Designing an antibody Fv against an MGMT family protein

This site on the MGMT family protein from Brooklawnia cerclae mixes acidic, basic and nonpolar side chains across helices and loops. An antibody has to cover the greasy parts without burying unpartnered charges or forcing like charges together. All structures and binding changes described here come from computation, not experiment.

The target sequence, possibly one domain of the protein, is: MLTMDDLVSRVRTAVSAIPTGTIATYGDVAELVGCHARQVGRIMAAEGADLPWWRVTNVRGELPAHLLPAARARWDDEGIPFVPDAPGARIASCRADPSAWVARLPREFPTGG

The starting Fv is: VH: EVKLLESGPGLVQPSQTLSLTCTVSGFSLTDYGVSWVRQPPGKGLEWIAAIDHDGDKYYNSALKSRLSINRDTSKSQVFLKMNSLQTEDTAIYFCTRLSRMKALGYWGPGTMVTVSS VL: DIQMTQSPPSLSASLGDKVTITCQASQDIELYLAWYQQKPGKAPRQLIRYAFLLNLGTPSRFSGSGSGRDFSFSISNVASEDIASYYCLQSKKLYTFGAGTKLEIK

Computed backbone of the complex, before any changes:
């Protein structure tokens, strides 16, 4: 059974392990951690400022509008493709490879509390 | 809540065409695909076909010439067609949700198809 | 096409034993391997994904290891509820199940 602290710890671990230059969706993180995409979204909004948040988007590669200027700078730095003025990255060409992502995880998720 | 439900004819004669429907709820077919897996009585699992969230289709190589998979995203349905049925095609047919990470994590209860004259 | 060789085809264990099932892929599948449990008359249940990552609700006495071509699945402290058939699934290139392993408690 996951506590909320355990869930936050799992999400932080999974997001921190997303390979540079790649993007995962909220649903991808949720699948890896064992929760729902909405829970990932809430955790990212509340606790995600120190994580590589620009690597976590919706299924269309999009982030909230107020984050886009900062996200585009980070995407440019990492070689993540995007169309100028589009609301997101071109996720189809930079989706995180599950095998490479999982290889960067600890064997067991840490507990939060 | 994620649910998948198979429906089909139950009993079919050899040489006829099998038509199966997987009706899904709790997710959109534009977000997740569906895969079909069968299991002959007393035997193991065999993956047979999939259609992903983009509508791209994949088939088991040994069965490909007899298979067709399609979807109707507005009705939340996926259809499997198998031509030229043989008695060896007798099996429980499952549909299962295919994630973008290639996981088969949610399964229907399965539907039995018997191919017999 | 990728073939999966799963062994053994059946196992008999006493309660509390540790059992191990193996799968070997015909080519490198990285970590694209999952383990499924199926009880009679039921749909399969995914226990482990990406060779070692336990699904939510999978008891910690289940474990997986391996990468590339050789993979292992173990149950420590086998319980009566573990009576089932177990299957590996590769997902690197299309999908291929292993032939399965039937676990019985003696």
């Amino acid at each position: 059974m996951l506590t909320m602290d355990d869930l936050v710890s799992r999400v932080r671990t999974a997001v921190s392990a997303i390979p540079t230059g790649t993007i995962a969706t909220y649903g991808d993180v949720a699948e890896l951690v064992g929760c729902h995409a909405r829970q990932v979204g809430r955790i990212m909004a509340a606790e995600g400022a120190d994580l590589p948040w620009w690597r976590v988007t919706n299924v269309r590669g999009e982030l909230p509008a107020h984050l886009l200027p900062a996200a585009r700078a980070r995407w440019d730095d990492e070689g993540i493709p995007f169309v100028p003025d589009a609301p997101g990255a071109r996720i189809a060409s930079c989706r995180a490879d599950p095998s490479a992502w999982v290889a960067r995880l600890p064997r067991e998720f840490p507990t939060g509390g | 809540e994620v649910k998948l439900l198979e429906s089909g004819p139950g009993l079919v004669q050899p040489s006829q065409t099998l038509s199966l429907t997987c009706t899904v709820s709790g997710f959109s077919l534009t977000d997740y695909g569906v895969s079909w897996v069968r299991q002959p009585p007393g035997k193991g699992l065999e993956w047979i076909a999939a259609i992903d969230h983009d509508g791209d289709k994949y088939y088991n190589s040994a069965l490909k010439s007899r298979l067709s998979i399609n979807r109707d995203t507005s009705k939340s349905q996926v259809f499997l067609k198998m031509n030229s049925l043989q008695t060896e095609d007798t099996a429980i047919y499952f549909c299962t949700r295919l994630s973008r990470m290639k996981a088969l994590g949610y399964w229907g209860p399965g539907t039995m198809v018997t191919v017999s004259s | 096409d990728i073939q999966m060789t799963q062994s053994p085809p059946s196992l008999s264990a006493s309660l509390g034993d540790k059992v191990t099932i193996t799968c070997q892929a015909s080519q490198d599948i990285e970590l694209y391997l999952a383990w499924y449990q199926q009880k009679p008359g039921k749909a399969p249940r995914q226990l482990i994904r990406y060779a070692f990552l336990l699904n939510l609700g999978t008891p910690s006495r289940f474990s997986g290891s391996g990468s590339g071509r050789d993979f292992s699945f173990s149950i420590s402290n086998v319980a009566s509820e573990d009576i089932a058939s177990y299957y590996c699934l590769q997902s690197k290139k299309l999908y291929t199940f292993g032939a399965g392993t039937k676990l019985e408690i003696k």

Numbering is sequential along each chain, not by an antibody scheme. Each variant is built on and compared with the baseline, the best design so far.

The first variant changes the heavy chain from D to V at position 31 and R to I at position 100. It ranks far worse. In the baseline, heavy-chain D31 grazes target V59, while heavy-chain R100, in CDR-H3, lies against target V59 and R95. Isoleucine removes a close pairing of positive charges, yet the variant cannot be placed reliably. Branched nonpolar residues may suit this partly charged patch poorly, though either mutation could be responsible.

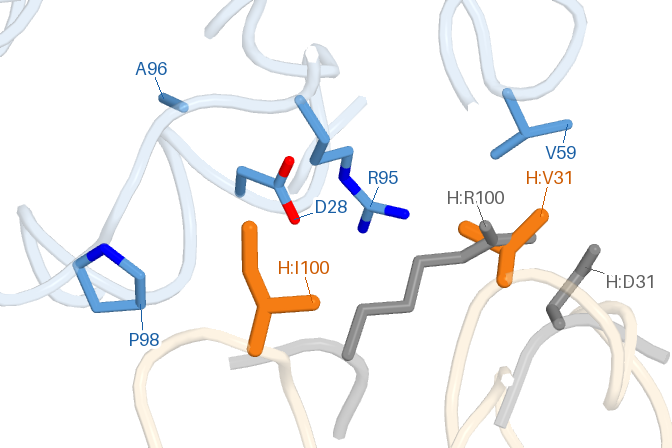
Heavy-chain D31 to V and R100 to I near target V59 and R95, with old side chains gray, new ones orange and target residues blue. Only one of the repeated predictions is pictured each time, with dashes for its possible hydrogen bonds; the text goes by what most predictions agree on, which may be fewer bonds.

In the light chain, Y to H at position 32 with Y to V at position 50 is predicted to be strongly deleterious. Light-chain Y32 hydrogen-bonds to target D97 and rests against P98 and S99, and light-chain Y50 covers target L32, P98 and V102. No dependable binding mode emerges, plausibly because both replacements cover less of this helical surface.

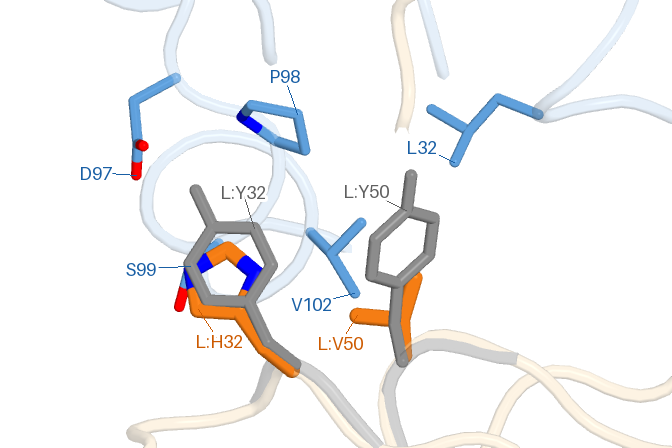
Light-chain Y32 to H and Y50 to V, overlaid on the earlier pose beside target D97, P98 and V102.

Heavy-chain R to E at position 100 and A to I at position 103 come with light-chain L to I at position 31. This variant scores above the baseline and replaces it. Heavy-chain E100 still meets target R95, presumably without the repulsion. Heavy-chain I103 presses against target E31, which alanine only brushed, and heavy-chain R97 gains a salt bridge to that glutamate. Light-chain I31 contacts target S99 and V102 but lacks leucine's backbone hydrogen bond to S99. The contributions cannot be separated.

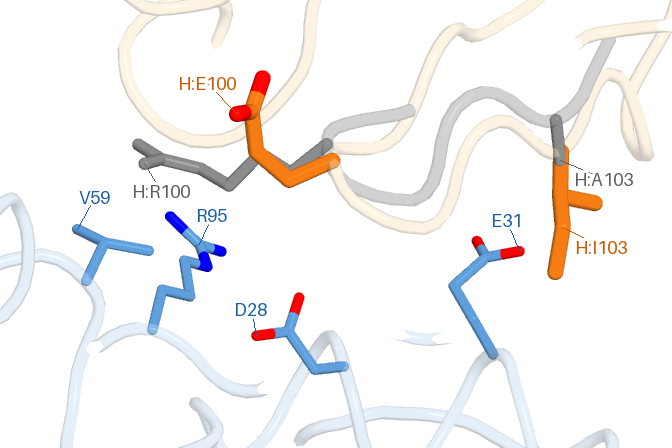
Heavy-chain R100 to E and A103 to I, with target E31, V59 and R95.

Pairing heavy-chain Y to F at position 106 with light-chain L to E at position 53 is predicted to impair binding severely. Heavy-chain Y106 only skims target E31 and C35, whereas light-chain L53 sits against target V102. A carboxylate beside that nonpolar surface is the likelier problem, but there is no trustworthy pose to confirm it.

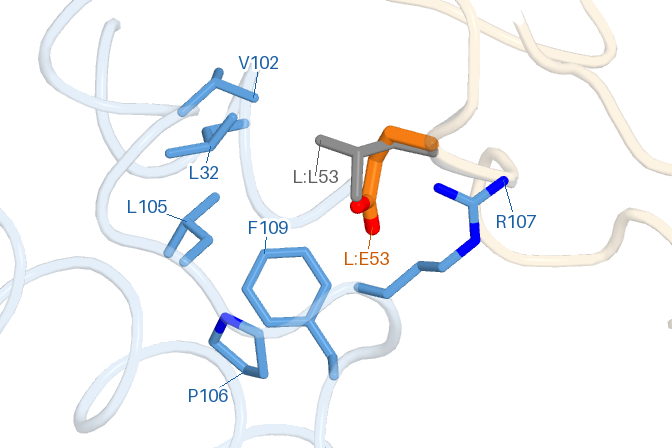
Light-chain L53 to E, overlaid on the earlier pose near target L32, V102 and F109.

Next come heavy-chain I to T at position 103 and light-chain Y to H at position 32 and Y to W at position 50. The variant ranks far worse. Threonine hydrogen-bonds to target E31, and tryptophan keeps tyrosine's partners. Histidine, however, loses the hydrogen bonds to target D97 and S99, retaining only contact with P98. One heavy-chain salt bridge is also traded for another. The lost hydrogen bonds or tryptophan's bulk may be the cost.

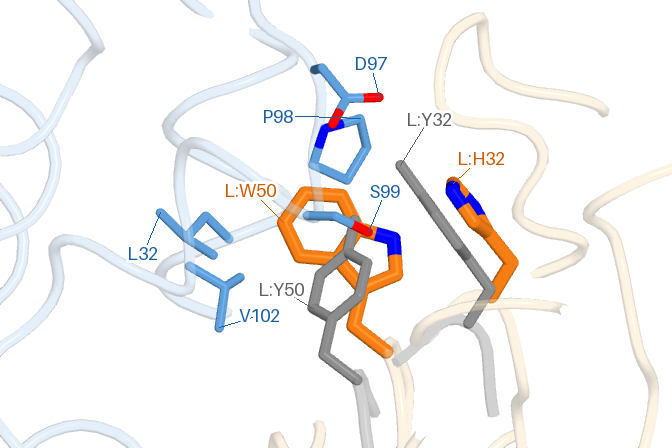
Light-chain Y32 to H and Y50 to W, with target D97, P98, S99 and V102.

With heavy-chain R to S at position 97 and light-chain Y to V at position 50, the antibody is much less likely to bind, by the model. Serine cannot reproduce the salt bridge to target E31, and valine is probably too small to span target L32, P98 and V102. The complex is too uncertain to show which loss matters more.

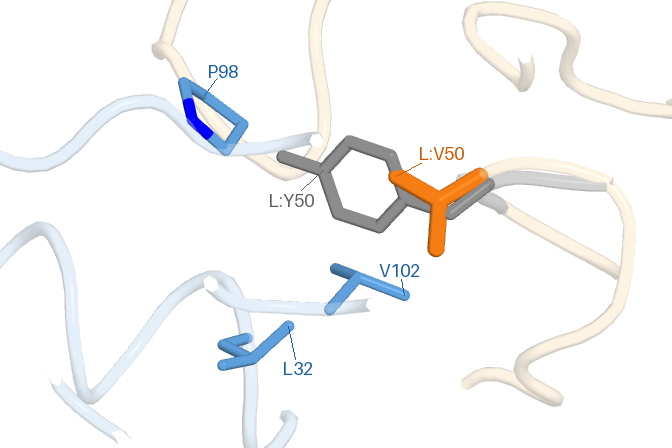
Light-chain Y50 to V, overlaid on the earlier pose against target L32, P98 and V102.

Changing the heavy chain from Y to I at position 32 and Y to E at position 106 scores far below the baseline. Both tyrosines lightly touch the region around target E31, and neither replacement holds a contact. Heavy-chain M101 also loses target L32. These small changes do not explain so large a drop.

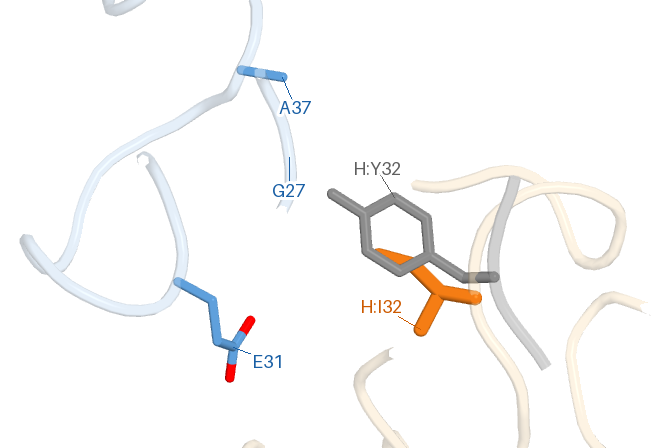
Heavy-chain Y32 to I near target G27, E31 and A37.

Heavy-chain I to T at position 103 with light-chain R to V at position 49 is predicted to be beneficial, and both mutations carry forward. Heavy-chain T103 hydrogen-bonds to target E31 and the backbone of G113. At the light-chain framework position, arginine's hydrogen bonds to the target E31 and L32 backbone give way to valine resting against target T111. Light-chain Q46 also gains a hydrogen bond to target G113. The smaller valine may make room for the target's C-terminal tail while threonine helps hold it.

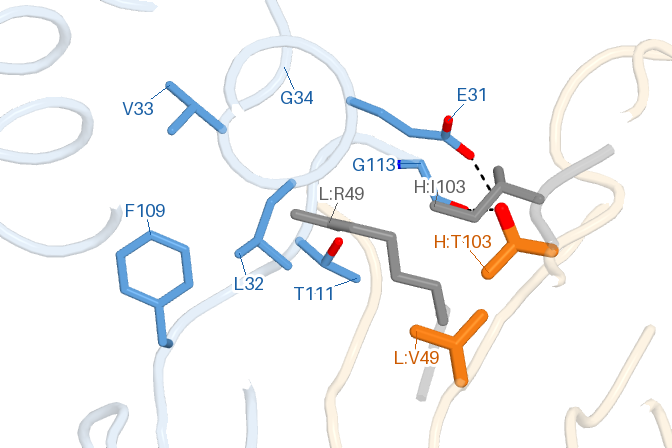
Light-chain R49 to V and heavy-chain I103 to T, with target E31, L32, T111 and G113.

A variant combining heavy-chain M to K at position 101 with light-chain I to Y at position 31 and L to I at position 54 ranks far worse. Heavy-chain M101 nestles among target D28, E31, L32, P98 and W101, where burying lysine's charge could be costly despite the nearby acids. Tyrosine might crowd target S99 and V102, and isoleucine might disturb a backbone hydrogen bond with target T111. Without a reliable pose, all remain possible.

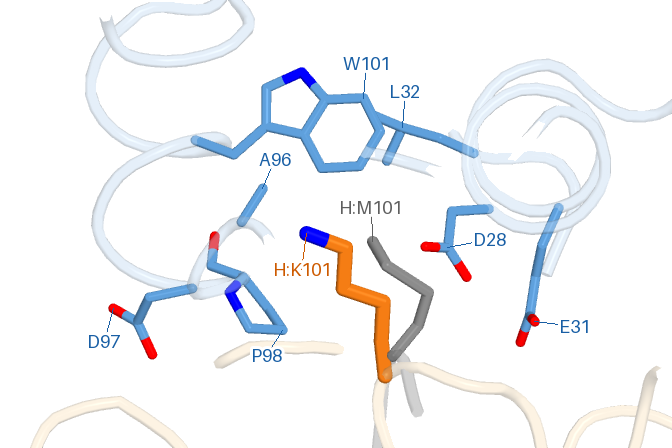
Heavy-chain M101 to K, overlaid on the earlier pose among target D28, E31, P98 and W101.

Heavy-chain T to L at position 30 plus light-chain N to S at position 55 is predicted to impair binding. Their faint contacts, with target V59 and the tail respectively, disappear. So do hydrogen bonds from heavy-chain Y32 and S99 to target G27 and E31, although some packing is gained. The effect may therefore be indirect.

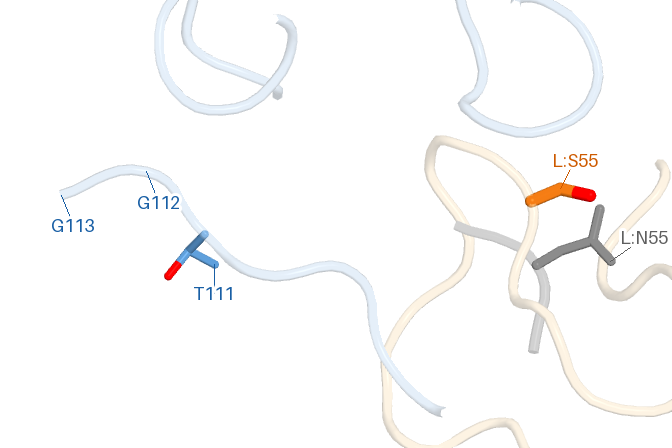
Light-chain N55 to S beside target T111, G112 and G113.

Heavy-chain Y to T at position 32, together with light-chain Y to V at position 50, scores far below the baseline. The mutations remove the side chain that hydrogen-bonds to the target G27 backbone and the ring covering target P98 and V102. Like the earlier variants carrying this valine, it finds no convincing placement, which suggests that the ring matters.

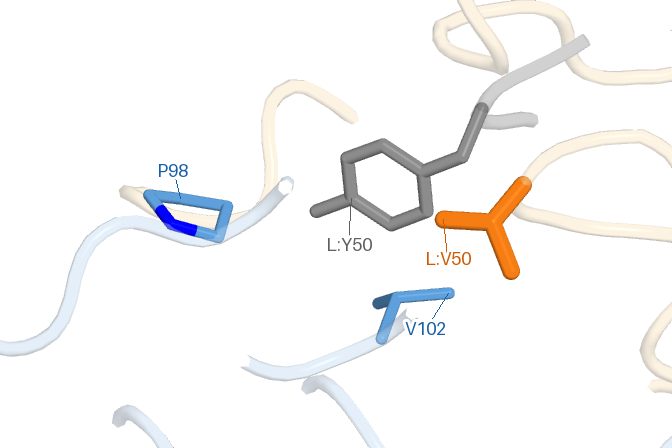
Light-chain Y50 to V with target P98 and V102.

Another variant carries heavy-chain Y to L at position 32 and T to A at position 103, plus light-chain Y to N at position 50. It is predicted to be strongly deleterious. Leucine loses the hydrogen bond to target G27, and alanine loses those to target E31 and G113. Asparagine reaches target V102 but not P98, again consistent with a need for broad nonpolar coverage there.

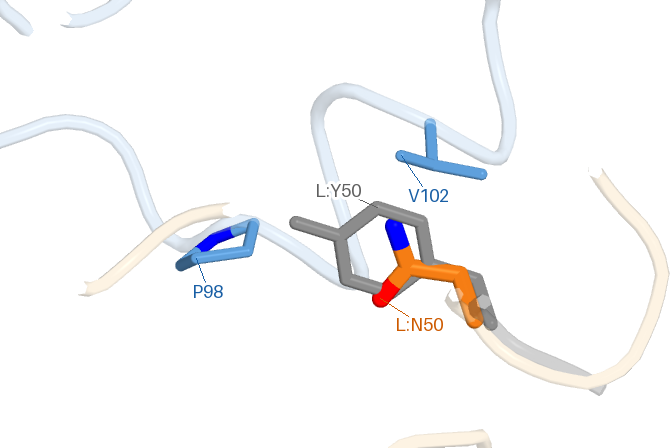
Light-chain Y50 to N with target P98 and V102.

Heavy-chain E to R at position 100 with light-chain Y to F at position 95 ranks far worse. The light-chain position has no lasting target contact either way, while arginine again puts positive charge beside target R95. The salt bridge from heavy-chain R97 to target E31 also goes. Repulsion is the simplest reading, though an indirect effect of phenylalanine is possible.

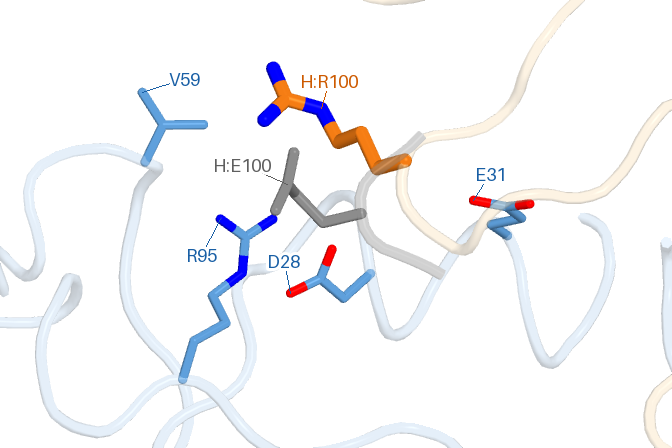
Heavy-chain E100 to R near target D28, V59 and R95.

In the heavy chain, D to E at position 31 with T to A at position 103 is predicted to be neutral, so the baseline stays. Contact with target V59 loosens, and alanine gives up threonine's hydrogen bonds to target E31 and G113. Unless the mutations offset each other, those bonds contribute less than the structure suggests.

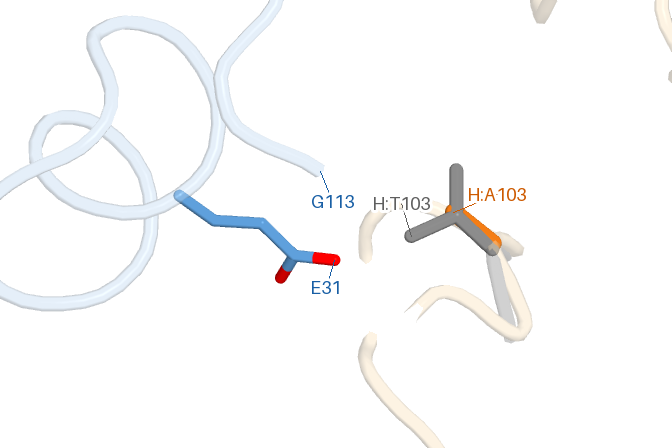
Heavy-chain T103 to A with target E31 and G113.

Light-chain Y to M at position 32 and L to S at position 56 make binding less likely, by the model. Methionine still lies against target P98 and S99 but drops the hydrogen bonds to D97 and S99. Serine keeps the backbone hydrogen bond with target T111 but loses leucine's packing against R10, P110, T111 and G112. Each replacement seems to do only part of the original job.

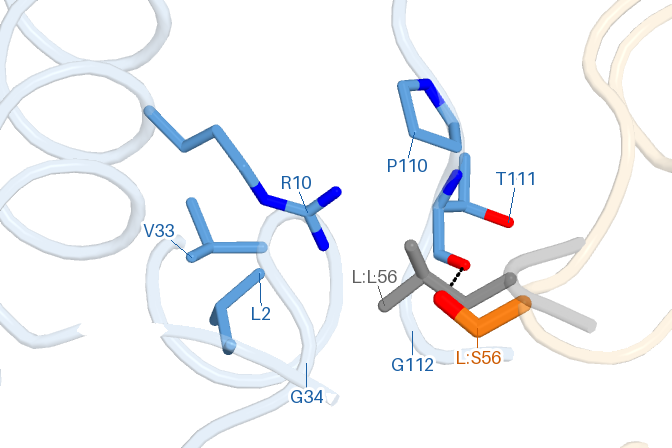
Light-chain L56 to S near target R10, P110, T111 and G112.

Heavy-chain E to Y at position 100 with light-chain I to L at position 31 is predicted to improve binding, and becomes the baseline. Tyrosine lies against target R95 and P98 and hydrogen-bonds to the A96 backbone. A neutral ring with a polar tip plausibly suits this mixed patch. The restored leucine regains its backbone hydrogen bond to target S99 and its contact with A103. Either mutation could drive the gain, which comes despite losing the heavy-chain R97 salt bridge.

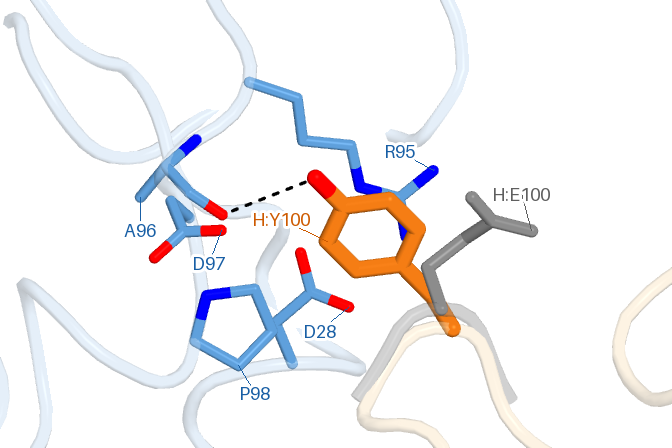
Heavy-chain E100 to Y with target R95, A96 and P98.

Combining heavy-chain Y to I at position 32 with light-chain Y to E at position 32 and L to A at position 54 ranks about level with the baseline and is not kept. Isoleucine forfeits only a faint touch on target E31. Glutamate hydrogen-bonds to target S99 but loses D97 and P98, and the backbone at light-chain position 54 switches from target T111 to R10. The pose shifts and the heavy-chain R97 salt bridge returns, which may compensate.

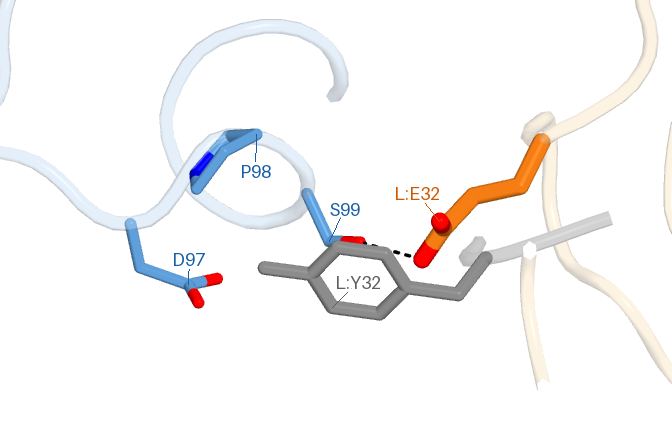
Light-chain Y32 to E with target D97, P98 and S99.

Light-chain Y to N at position 32 with L to S at position 53 scores below the baseline. Asparagine scarcely reaches target S99 and loses tyrosine's hydrogen bonds. Serine trades packing against target V102, F109 and T111 for a hydrogen bond to the F109 backbone, probably a poor exchange on a nonpolar surface.

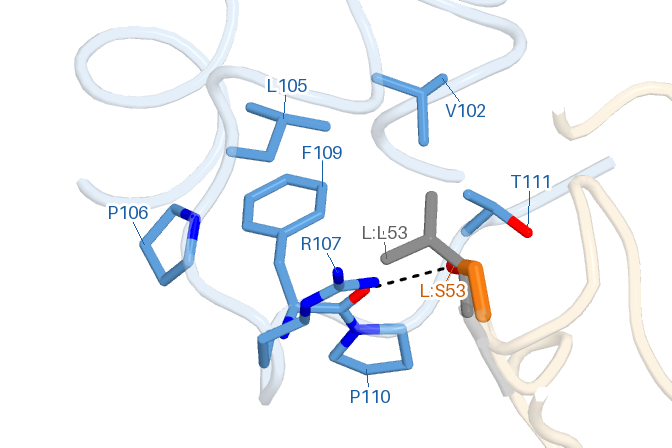
Light-chain L53 to S near target V102, F109 and T111.

The best design overall is the baseline that introduces heavy-chain Y100. Its net mutations are heavy-chain R to Y at position 100 and A to T at position 103, and light-chain R to V at position 49. It ranks far better than the start, with a confidently predicted interface.

Its sequence is: VH: EVKLLESGPGLVQPSQTLSLTCTVSGFSLTDYGVSWVRQPPGKGLEWIAAIDHDGDKYYNSALKSRLSINRDTSKSQVFLKMNSLQTEDTAIYFCTRLSYMKTLGYWGPGTMVTVSS VL: DIQMTQSPPSLSASLGDKVTITCQASQDIELYLAWYQQKPGKAPRQLIVYAFLLNLGTPSRFSGSGSGRDFSFSISNVASEDIASYYCLQSKKLYTFGAGTKLEIK

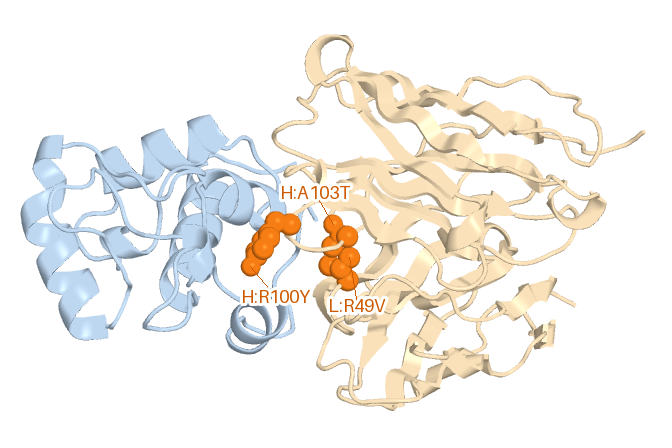
The whole final complex, with the target pale blue, the antibody pale orange and side chains that differ from the start as orange spheres.

For this target, the predictions favor an interface carried by CDR-H3, CDR-L1 and CDR-L2, with the caveat that no mutation is tested alone. On the heavy chain, they favor tyrosine at position 100 against target R95 and P98, and uncharged methionine at 101 beside target W101. Heavy-chain S99 and T103 offer hydroxyls to target E31, though alanine appears tolerable at 103.

On the light chain, they favor tyrosine at position 50 over target P98 and V102, leucines at 53 and 56 along the tail, and a small nonpolar residue at 49. Tyrosine at light-chain position 32 suits target D97 and S99, although a shifted pose manages without it. The predictions argue against positive charge beside target R95, charged residues at heavy-chain 101 or light-chain 53, and replacing the light chain's broad nonpolar contacts with short side chains.